The surface this nanobody covered, on a bacterial DUF302 domain-containing protein, was one face of a helix and the strand that follows it. It offered small side chains to pack against, charged ones to pair with, and exposed backbone for hydrogen bonds. Every structure and binding outcome here is a prediction from modeling, not a measurement.

The target: MSYHFTVTLTCPFDEALEKATAALKAKGLGVLTTINVQNAMKEKLGEDINPYMILGACSPSHAFKAIQAEDKIGVMLPCNVLVQQKDDGKIEISIVDPVASMSAIHNDALGEVALEVQSLLKGVARDLEASA

The starting nanobody: QVQLVESGGGLVQPGGSLRLSCVDSRSIDNIIYDNWYRQAPGKERELVAALVNGRYPVYADSVKGRFTISRDNAKNTVYLQMRDLKPEDTAVYYCNLEQEGGWFDSPWGQGTQVTVSS

Modelled complex:
């Protein structure tokens, strides 16, 4: 079972990052945190990697429902979206599949919330493909 | 105590134009979204437009092609240029800002009323 949906774009990395951030907002999954892994690897280890940005996105209403169903669910939040530049210069945007990521949690009440969020994230992937 | 200040609303005829302004006196950094929302009587507050990193716009379908969001960093001001206004655009318009590290941690201003009627 794959744990992500991946879209490929050919635009520059910074433009792809802005497109991903906008597409998430349009679906109510606003970005609340970012992690610049490329900068972290250079700063902490002196290692060079391609651009690699983790976006933490969340829908407050779905997060609230998830917390009500499973009080420790915060260990699986927010929904991570990865934007990375590949060696050929293309950009991949990989979006977590919440159904797959929550499959280890044996709580049926989460199932509906996970499916709703999955539907929204699939919509984000479609919108990004359409803008490619 | 510090608030976002919306201005530029008013009464306008259908087909008219207005430009809304939103000033944030705190000069917040690390802003991910500059947002304009609106709320008509008896309805939920809805996103009208967002500006990602001060550059990349997102619009609600109902306003696409008629409204333009922009930011002037020197004035710490976000604008919503509204053209071809319609009666259904009548609402109180609110701005807010979303910054990194804050989960929807943005102050609401008082809003500015836009009324479109003949």
């Amino acid at each position: 079972m794959s744990y992500h949906f991946t879209v490929t774009l050919t635009c520059p990395f910074d433009e792809a990052l802005e497109k991903a951030t906008a597409a998430l907002k349009a679906k109510g999954l606003g970005v609340l945190t970012t992690i610049n892994v490329q900068n972290a690897m250079k700063e902490k280890l002196g290692e060079d990697i391609n651009p690699y940005m983790i976006l933490g996105a969340c829908s407050p209403s779905h997060a609230f429902k998830a917390i009500q169903a499973e009080d420790k669910i915060g260990v699986m939040l927010p929904c991570n979206v990865l934007v990375q530049q590949k060696d050929d210069g293309k950009i991949e945007i990989s979006i977590v599949d919440p159904v797959a990521s929550m499959s280890a949690i044996h709580n049926d009440a989460l199932g509906e919330v996970a499916l709703e969020v999955q539907s929204l994230l699939k919509g984000v992937a479609r919108d990004l493909e359409a803008s490619a | 105590q510090v608030q976002l200040v919306e201005s530029g609303g008013g009464l306008v005829q259908p087909g008219g134009s207005l430009r809304l302004s939103c000033v944030d006196s705190r000069s917040i950094d690390n802003i991910i979204y500059d947002n304009w929302y609106r709320q008509a009587p008896g309805k939920e507050r809805e996103l009208v437009a967002a500006l990602v990193n001060g550059r990349y716009p997102v619009y609600a379908d109902s306003v696409k092609g008629r409204f333009t969001i922009s930011r002037d960093n020197a004035k710490n001001t976000v604008y919503l240029q509204m053209r071809d206004l319609k009666p259904e655009d009548t609402a109180v318009y609110y701005c807010n800002l979303e910054q990194e590290g804050g989960w929807f941690d943005s102050p609401w201003g008082q809003g500015t009323q836009v009324t479109v009627s003949s």

Residues are numbered sequentially along each chain, without an antibody numbering scheme, and edits always refer to the binder. At the outset, the binder's CDR2 lay along the target helix from Glu18 to Ala26, CDR1 sat where helix gives way to strand, and CDR3 reached target Leu32 and Thr34.

## Step 1: Y33V/Y56N/E100D

Y33V/Y56N/E100D, spanning the binder's three CDRs, was predicted to weaken binding. Binder Tyr33 had rested against target Thr21, Lys25, Gly30 and Val31, hydrogen bonding to the backbone of Thr21 and Val31. Binder Tyr56 had covered the helix, and Glu100 had hydrogen bonded to target Thr34. Each replacement was smaller and may have fallen short, but the variant could not be placed reliably, and no single edit could be blamed.

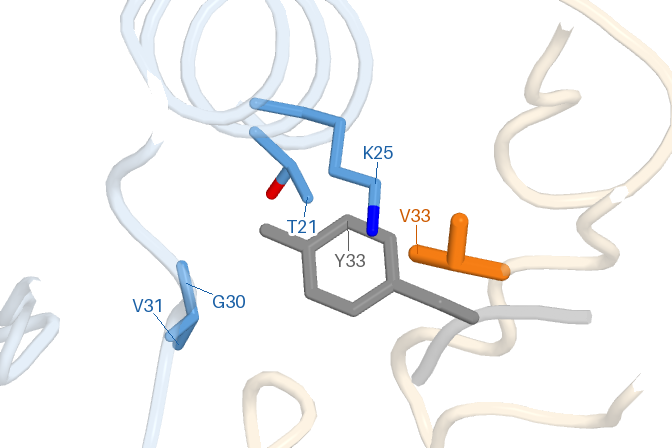
Y33V near target Thr21, Lys25, Gly30 and Val31, with the old side chain gray, the new one orange and target residues blue. These views use one predicted model apiece and draw its polar contacts as dashes; the text follows the consensus of the predictions, so the two can differ.

## Step 2: Y56L

With Y56L, predicted binding improved. In CDR2, tyrosine had lain against target Glu18, Lys19 and Ala22, and leucine kept Glu18 and Ala22. A compact aliphatic side chain may fit better than a ring over the alanine and the hydrocarbon stems of its charged neighbors. This became the running best.

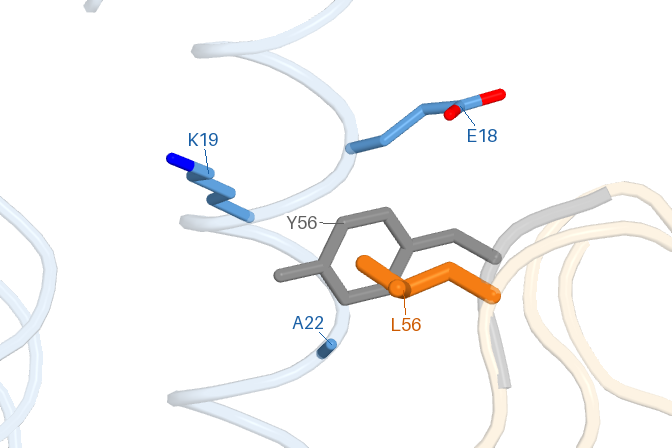
Y56L beside target Glu18, Lys19 and Ala22.

## Step 3: R55E

Relative to the running best, R55E greatly weakened the predicted association. Binder Arg55 had formed a salt bridge with target Glu18. Reversing the charge presumably traded attraction for repulsion, and no dependable pose emerged.

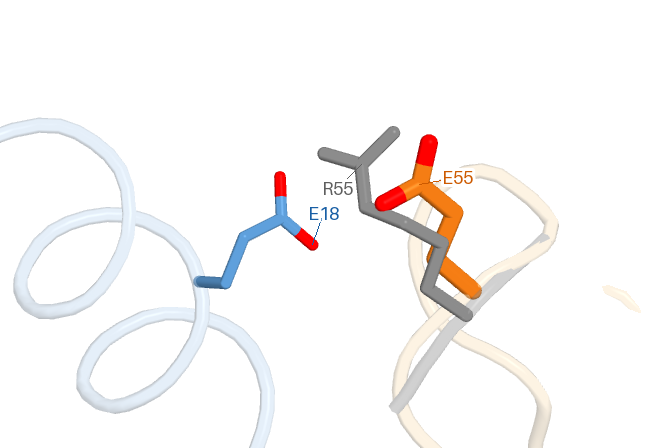
R55E beside target Glu18.

## Step 4: Y33N/R55K/E100F

The binder edits Y33N/R55K/E100F were predicted to weaken binding sharply. Asparagine lacked the ring that position 33 had laid on the target, and phenylalanine could not reproduce Glu100's side-chain hydrogen bonding at target Thr34. Lysine preserved the positive charge facing target Glu18, though with less reach. The pose was uncertain, and the costs could not be separated.

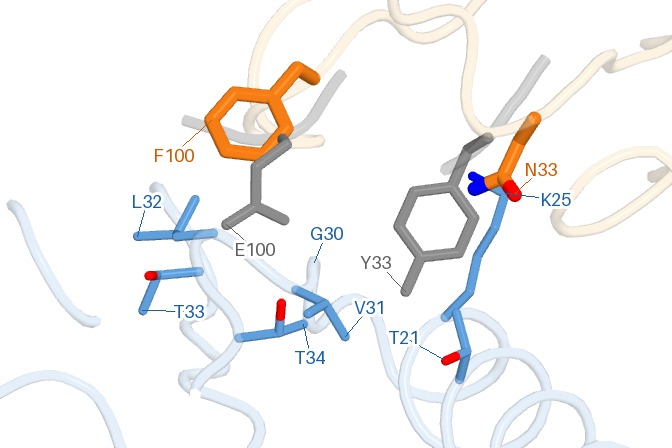
Y33N and E100F with target Thr21, Lys25 and Gly30 through Thr34.

## Step 5: V52A/N53Y/W103Y

With V52A/N53Y/W103Y, modeled binding improved. Binder Ala52 touched target Thr21 and Ala22, as valine had. Asn53 had hydrogen bonded to target Glu18, whereas Tyr53 lay against Glu18 and Thr21 and hydrogen bonded to Thr21. In CDR3, Trp103 had only grazed target Leu32 in the running best, and tyrosine made no lasting contact.

Elsewhere, binder Arg55 settled against target Glu18, while binder Asn35 lost a hydrogen bond to target Lys25. A closer fit of CDR2 to the helix was a plausible reason for the gain. All three edits were carried forward.

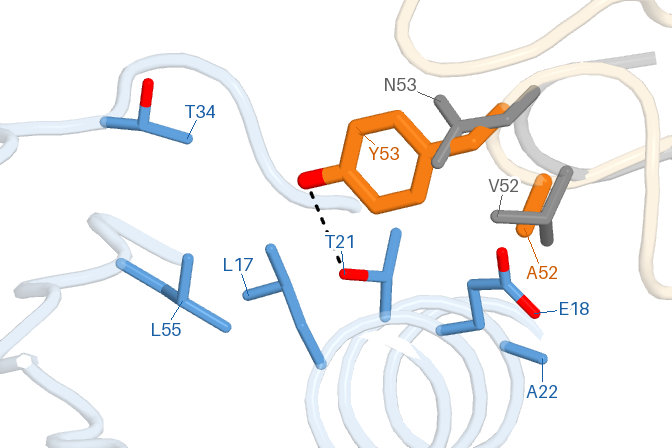
V52A and N53Y near target Leu17, Glu18, Thr21 and Ala22.

## Step 6: A52H/Y53S/V58M

Compared with the running best, A52H/Y53S/V58M greatly weakened the computed association. Binder Ala52 and Val58 had flanked target Ala22, with Val58 also touching Ala26. Larger residues may have crowded that shallow surface, while serine gave up the bulk that Tyr53 had set against target Glu18 and Thr21. No trustworthy pose was available to confirm either idea.

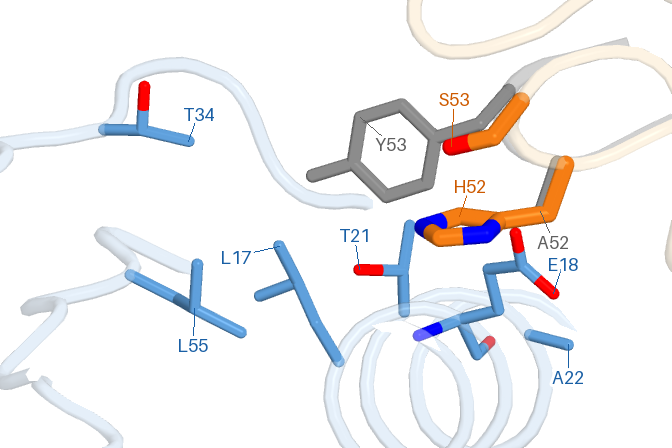
A52H and Y53S, laid onto the earlier design's pose, near target Leu17, Glu18, Thr21 and Ala22.

## Step 7: A52V/L56Y/G102S

A52V/L56Y/G102S, in the binder's CDR2 and CDR3, was predicted to weaken binding substantially. Val52 still met target Thr21 and Ala22. Tyr56 met target Glu18, Lys19 and Ala22, all of which leucine also reached in the running best. Ser102 lost glycine's faint touch on target Leu32, and binder Asn35 regained its bond to target Lys25. Undoing Y56L probably contributed, but the contacts did not explain so large a drop.

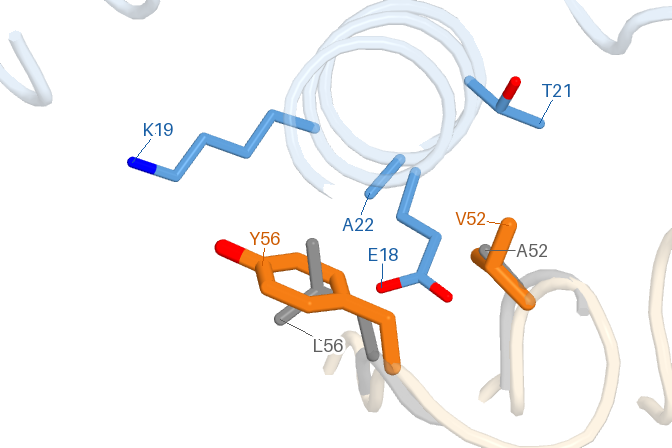
L56Y and A52V beside target Glu18, Lys19, Thr21 and Ala22.

## Step 8: I32S/A52R/E100L

With I32S/A52R/E100L, predicted binding fell steeply. Binder Ile32 had leaned on target Val31, and Glu100 had hydrogen bonded to target Thr33 and Thr34. The edits put a polar group at a hydrophobic contact and a hydrophobic group at a polar one, while introducing a long arginine where alanine had met the helix. Any of these could have hurt, and the pose was unresolved.

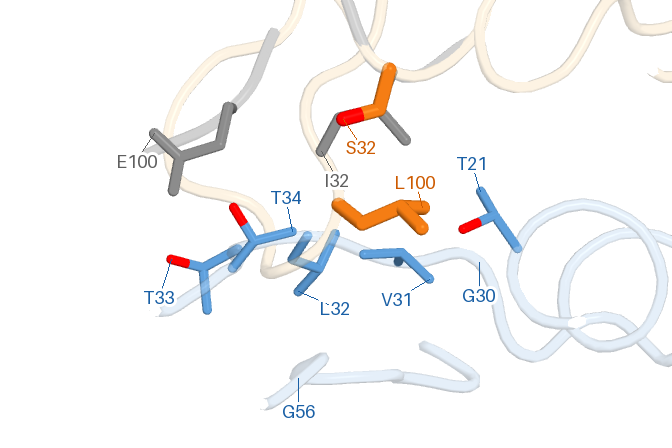
E100L and I32S, laid onto the earlier design's pose, near target Val31, Leu32, Thr33 and Thr34.

## Step 9: Y53N/L56Y/Y103W

Relative to the running best, Y53N/L56Y/Y103W weakened the predicted association. Binder Asn53 touched target Glu18 but lost Thr21, and Tyr56 covered the same residues as leucine. Trp103 gained contacts with target Leu32, Cys58 and Pro60, yet the design still lost ground, suggesting that these could not offset a poorer fit along the helix.

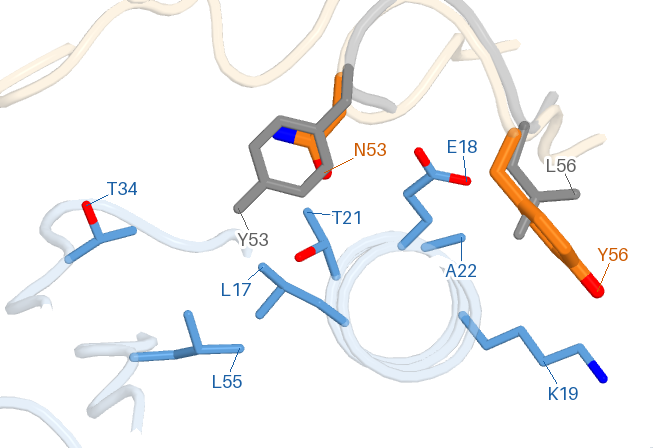
L56Y and Y53N near target Leu17, Glu18, Lys19, Thr21 and Ala22.

## Step 10: N35Y/L56N/G101L

The binder edits N35Y/L56N/G101L were predicted to weaken binding severely. Asn35 had only brushed target Lys25, and Gly101 had skimmed target Leu32 and Thr33, but light contact need not mean room for a large side chain. Asn56 also replaced a hydrophobic contact on the helix with a polar group. Without a credible pose, these remained possibilities.

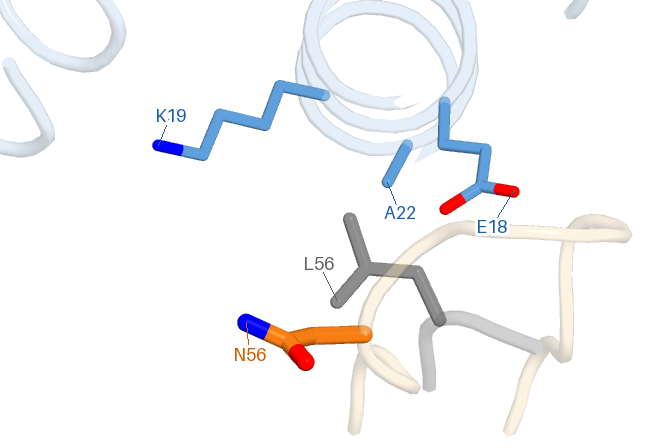
L56N, laid onto the earlier design's pose, beside target Glu18, Lys19 and Ala22.

## Step 11: I32L

With I32L, computed binding weakened. In CDR1, leucine touched target Val31 just as isoleucine had. However, binder Tyr53 lost its hydrogen bond to target Thr21, and binder Glu100 lost its bond to target Thr33. Moving the side chain's branch point may have subtly shifted how the neighboring loops sat.

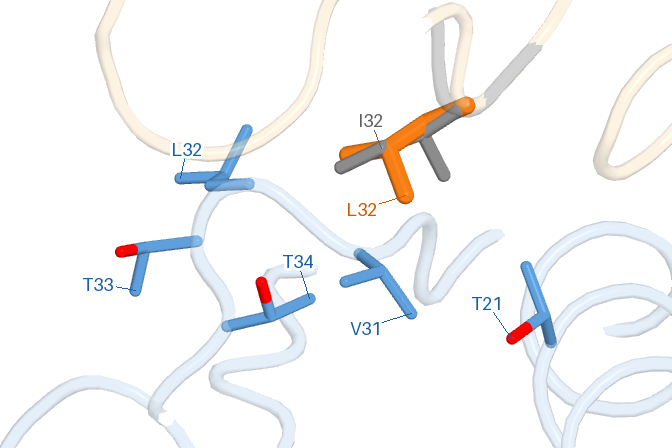
I32L near target Thr21, Val31, Leu32, Thr33 and Thr34.

## Step 12: Y53L/Q99A/G102S

Against the running best, Y53L/Q99A/G102S strengthened the predicted association. Binder Leu53 gave up tyrosine's hydrogen bond to target Thr21, but stayed against Glu18 and Thr21 and added Leu17. In CDR3, Gln99 and Gly102 had been marginal neighbors of target Leu32, and their replacements held no steady contact. Binder Glu100 stopped packing against target Thr34.

The new leucine-to-leucine contact offered a likely explanation, although effects on CDR3's shape could not be excluded. The three edits entered the running best together.

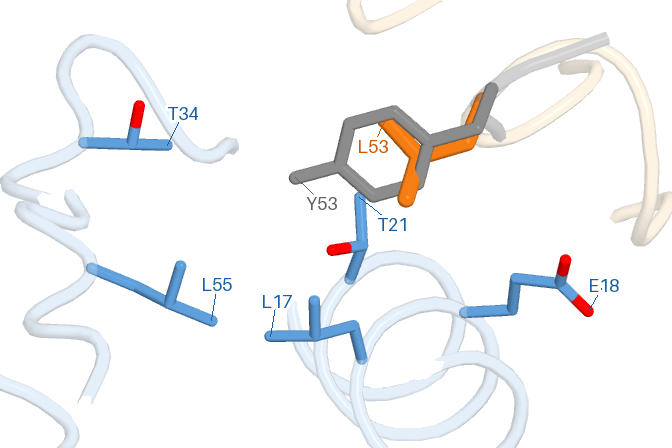
Y53L near target Leu17, Glu18 and Thr21.

## Step 13: N30G/L56Y/E98D

N30G/L56Y/E98D in the binder was predicted to weaken binding. Position 30 stayed clear of the target, Asp98 preserved the salt bridge to target Lys25, and Tyr56 matched leucine's partners on the helix. Binder Tyr103, which had come to rest on target Leu32 in the running best, lost that contact. The result agreed with the earlier preference for Leu56, without isolating it.

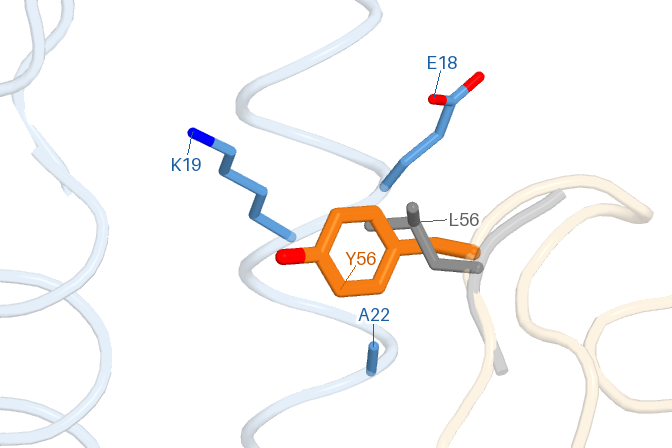
L56Y beside target Glu18, Lys19 and Ala22.

## Step 14: Y33R

With Y33R, predicted binding dropped sharply, and the model found no convincing pose. Binder Tyr33 had combined broad packing with hydrogen bonds to the backbone of target Thr21 and Val31. Arginine can donate hydrogen bonds, but it probably could not match the rigid ring's fit, and it would bring positive charge near target Lys25.

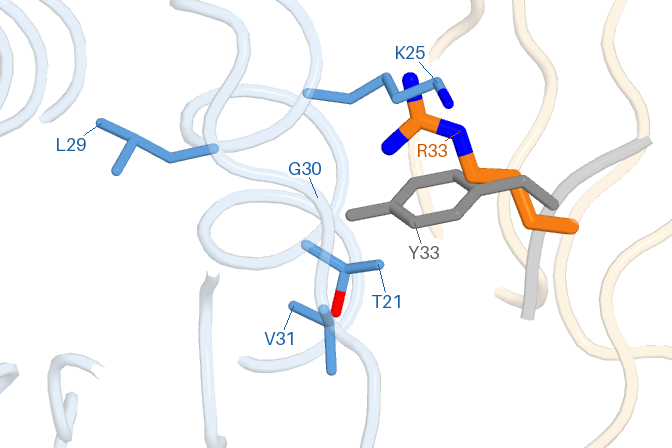
Y33R, laid onto the earlier design's pose, near target Thr21, Lys25, Leu29, Gly30 and Val31.

## Step 15: I32S/R55L/Y103F

Relative to the running best, I32S/R55L/Y103F greatly weakened the modeled association. Serine removed hydrophobic bulk facing target Val31, and leucine could not form a salt bridge with target Glu18. Phenylalanine retained a ring where Tyr103 had met target Leu32, so it seemed the mildest edit, but the pose was too uncertain to tell.

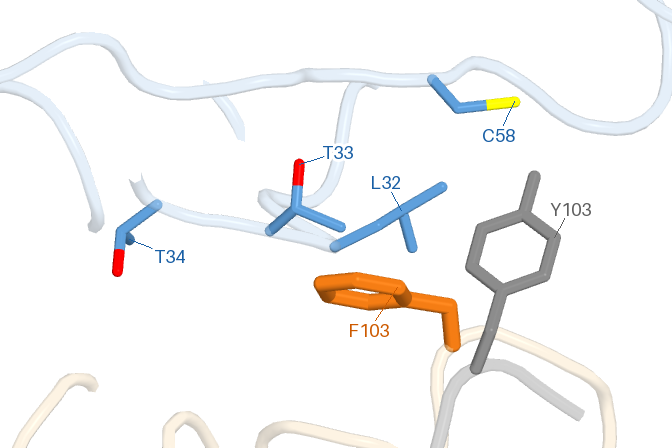
Y103F, laid onto the earlier design's pose, near target Leu32, Thr33, Thr34 and Cys58.

## What this target wants

The best design overall came from step 12 and differed from the start by V52A/N53L/Y56L/Q99A/G102S/W103Y. It was predicted to bind far better than the starting nanobody, with a confidently modeled interface.

Its sequence: QVQLVESGGGLVQPGGSLRLSCVDSRSIDNIIYDNWYRQAPGKERELVAALALGRLPVYADSVKGRFTISRDNAKNTVYLQMRDLKPEDTAVYYCNLEAEGSYFDSPWGQGTQVTVSS

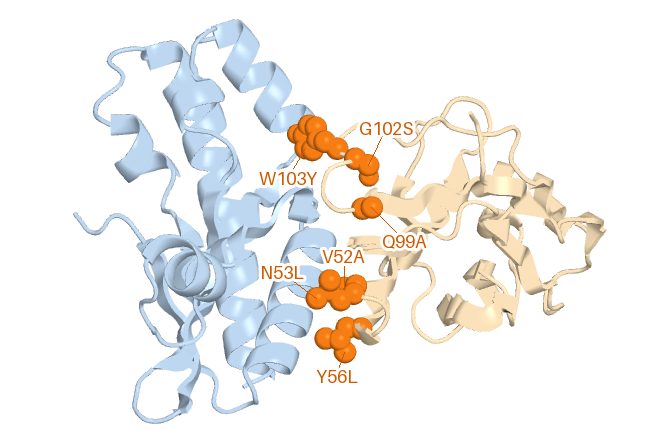
The final complex, with the target pale blue, the binder pale orange and side chains that differ from the start as orange spheres.

Along the target helix, the predictions favored compact hydrophobic side chains in CDR2: Ala52, Leu53, Leu56 and Val58, together covering target Leu17 through Ala26. Of these, only Leu56 was tested alone.

In CDR1, they favored Tyr33, with its ring and its hydrogen bonds to target backbone, and Ile32 against target Val31. They also favored complementary charge, with binder Arg55 facing target Glu18. Target Lys25 paired with binder Glu98, hydrogen bonded to Asn35 and framework Tyr37, and lay against Leu47 and Ala50. On the strand, the best design kept binder Glu100 bonded to the backbone of target Thr34, and Tyr103 against target Leu32.

The clearest things to avoid, by these predictions, were a negative charge at binder position 55, arginine at 33, leucine at 32 and tyrosine at 56. Bulky residues at 52 and hydrophobic ones at 100 also looked unfavorable, though they were only ever tried alongside other edits.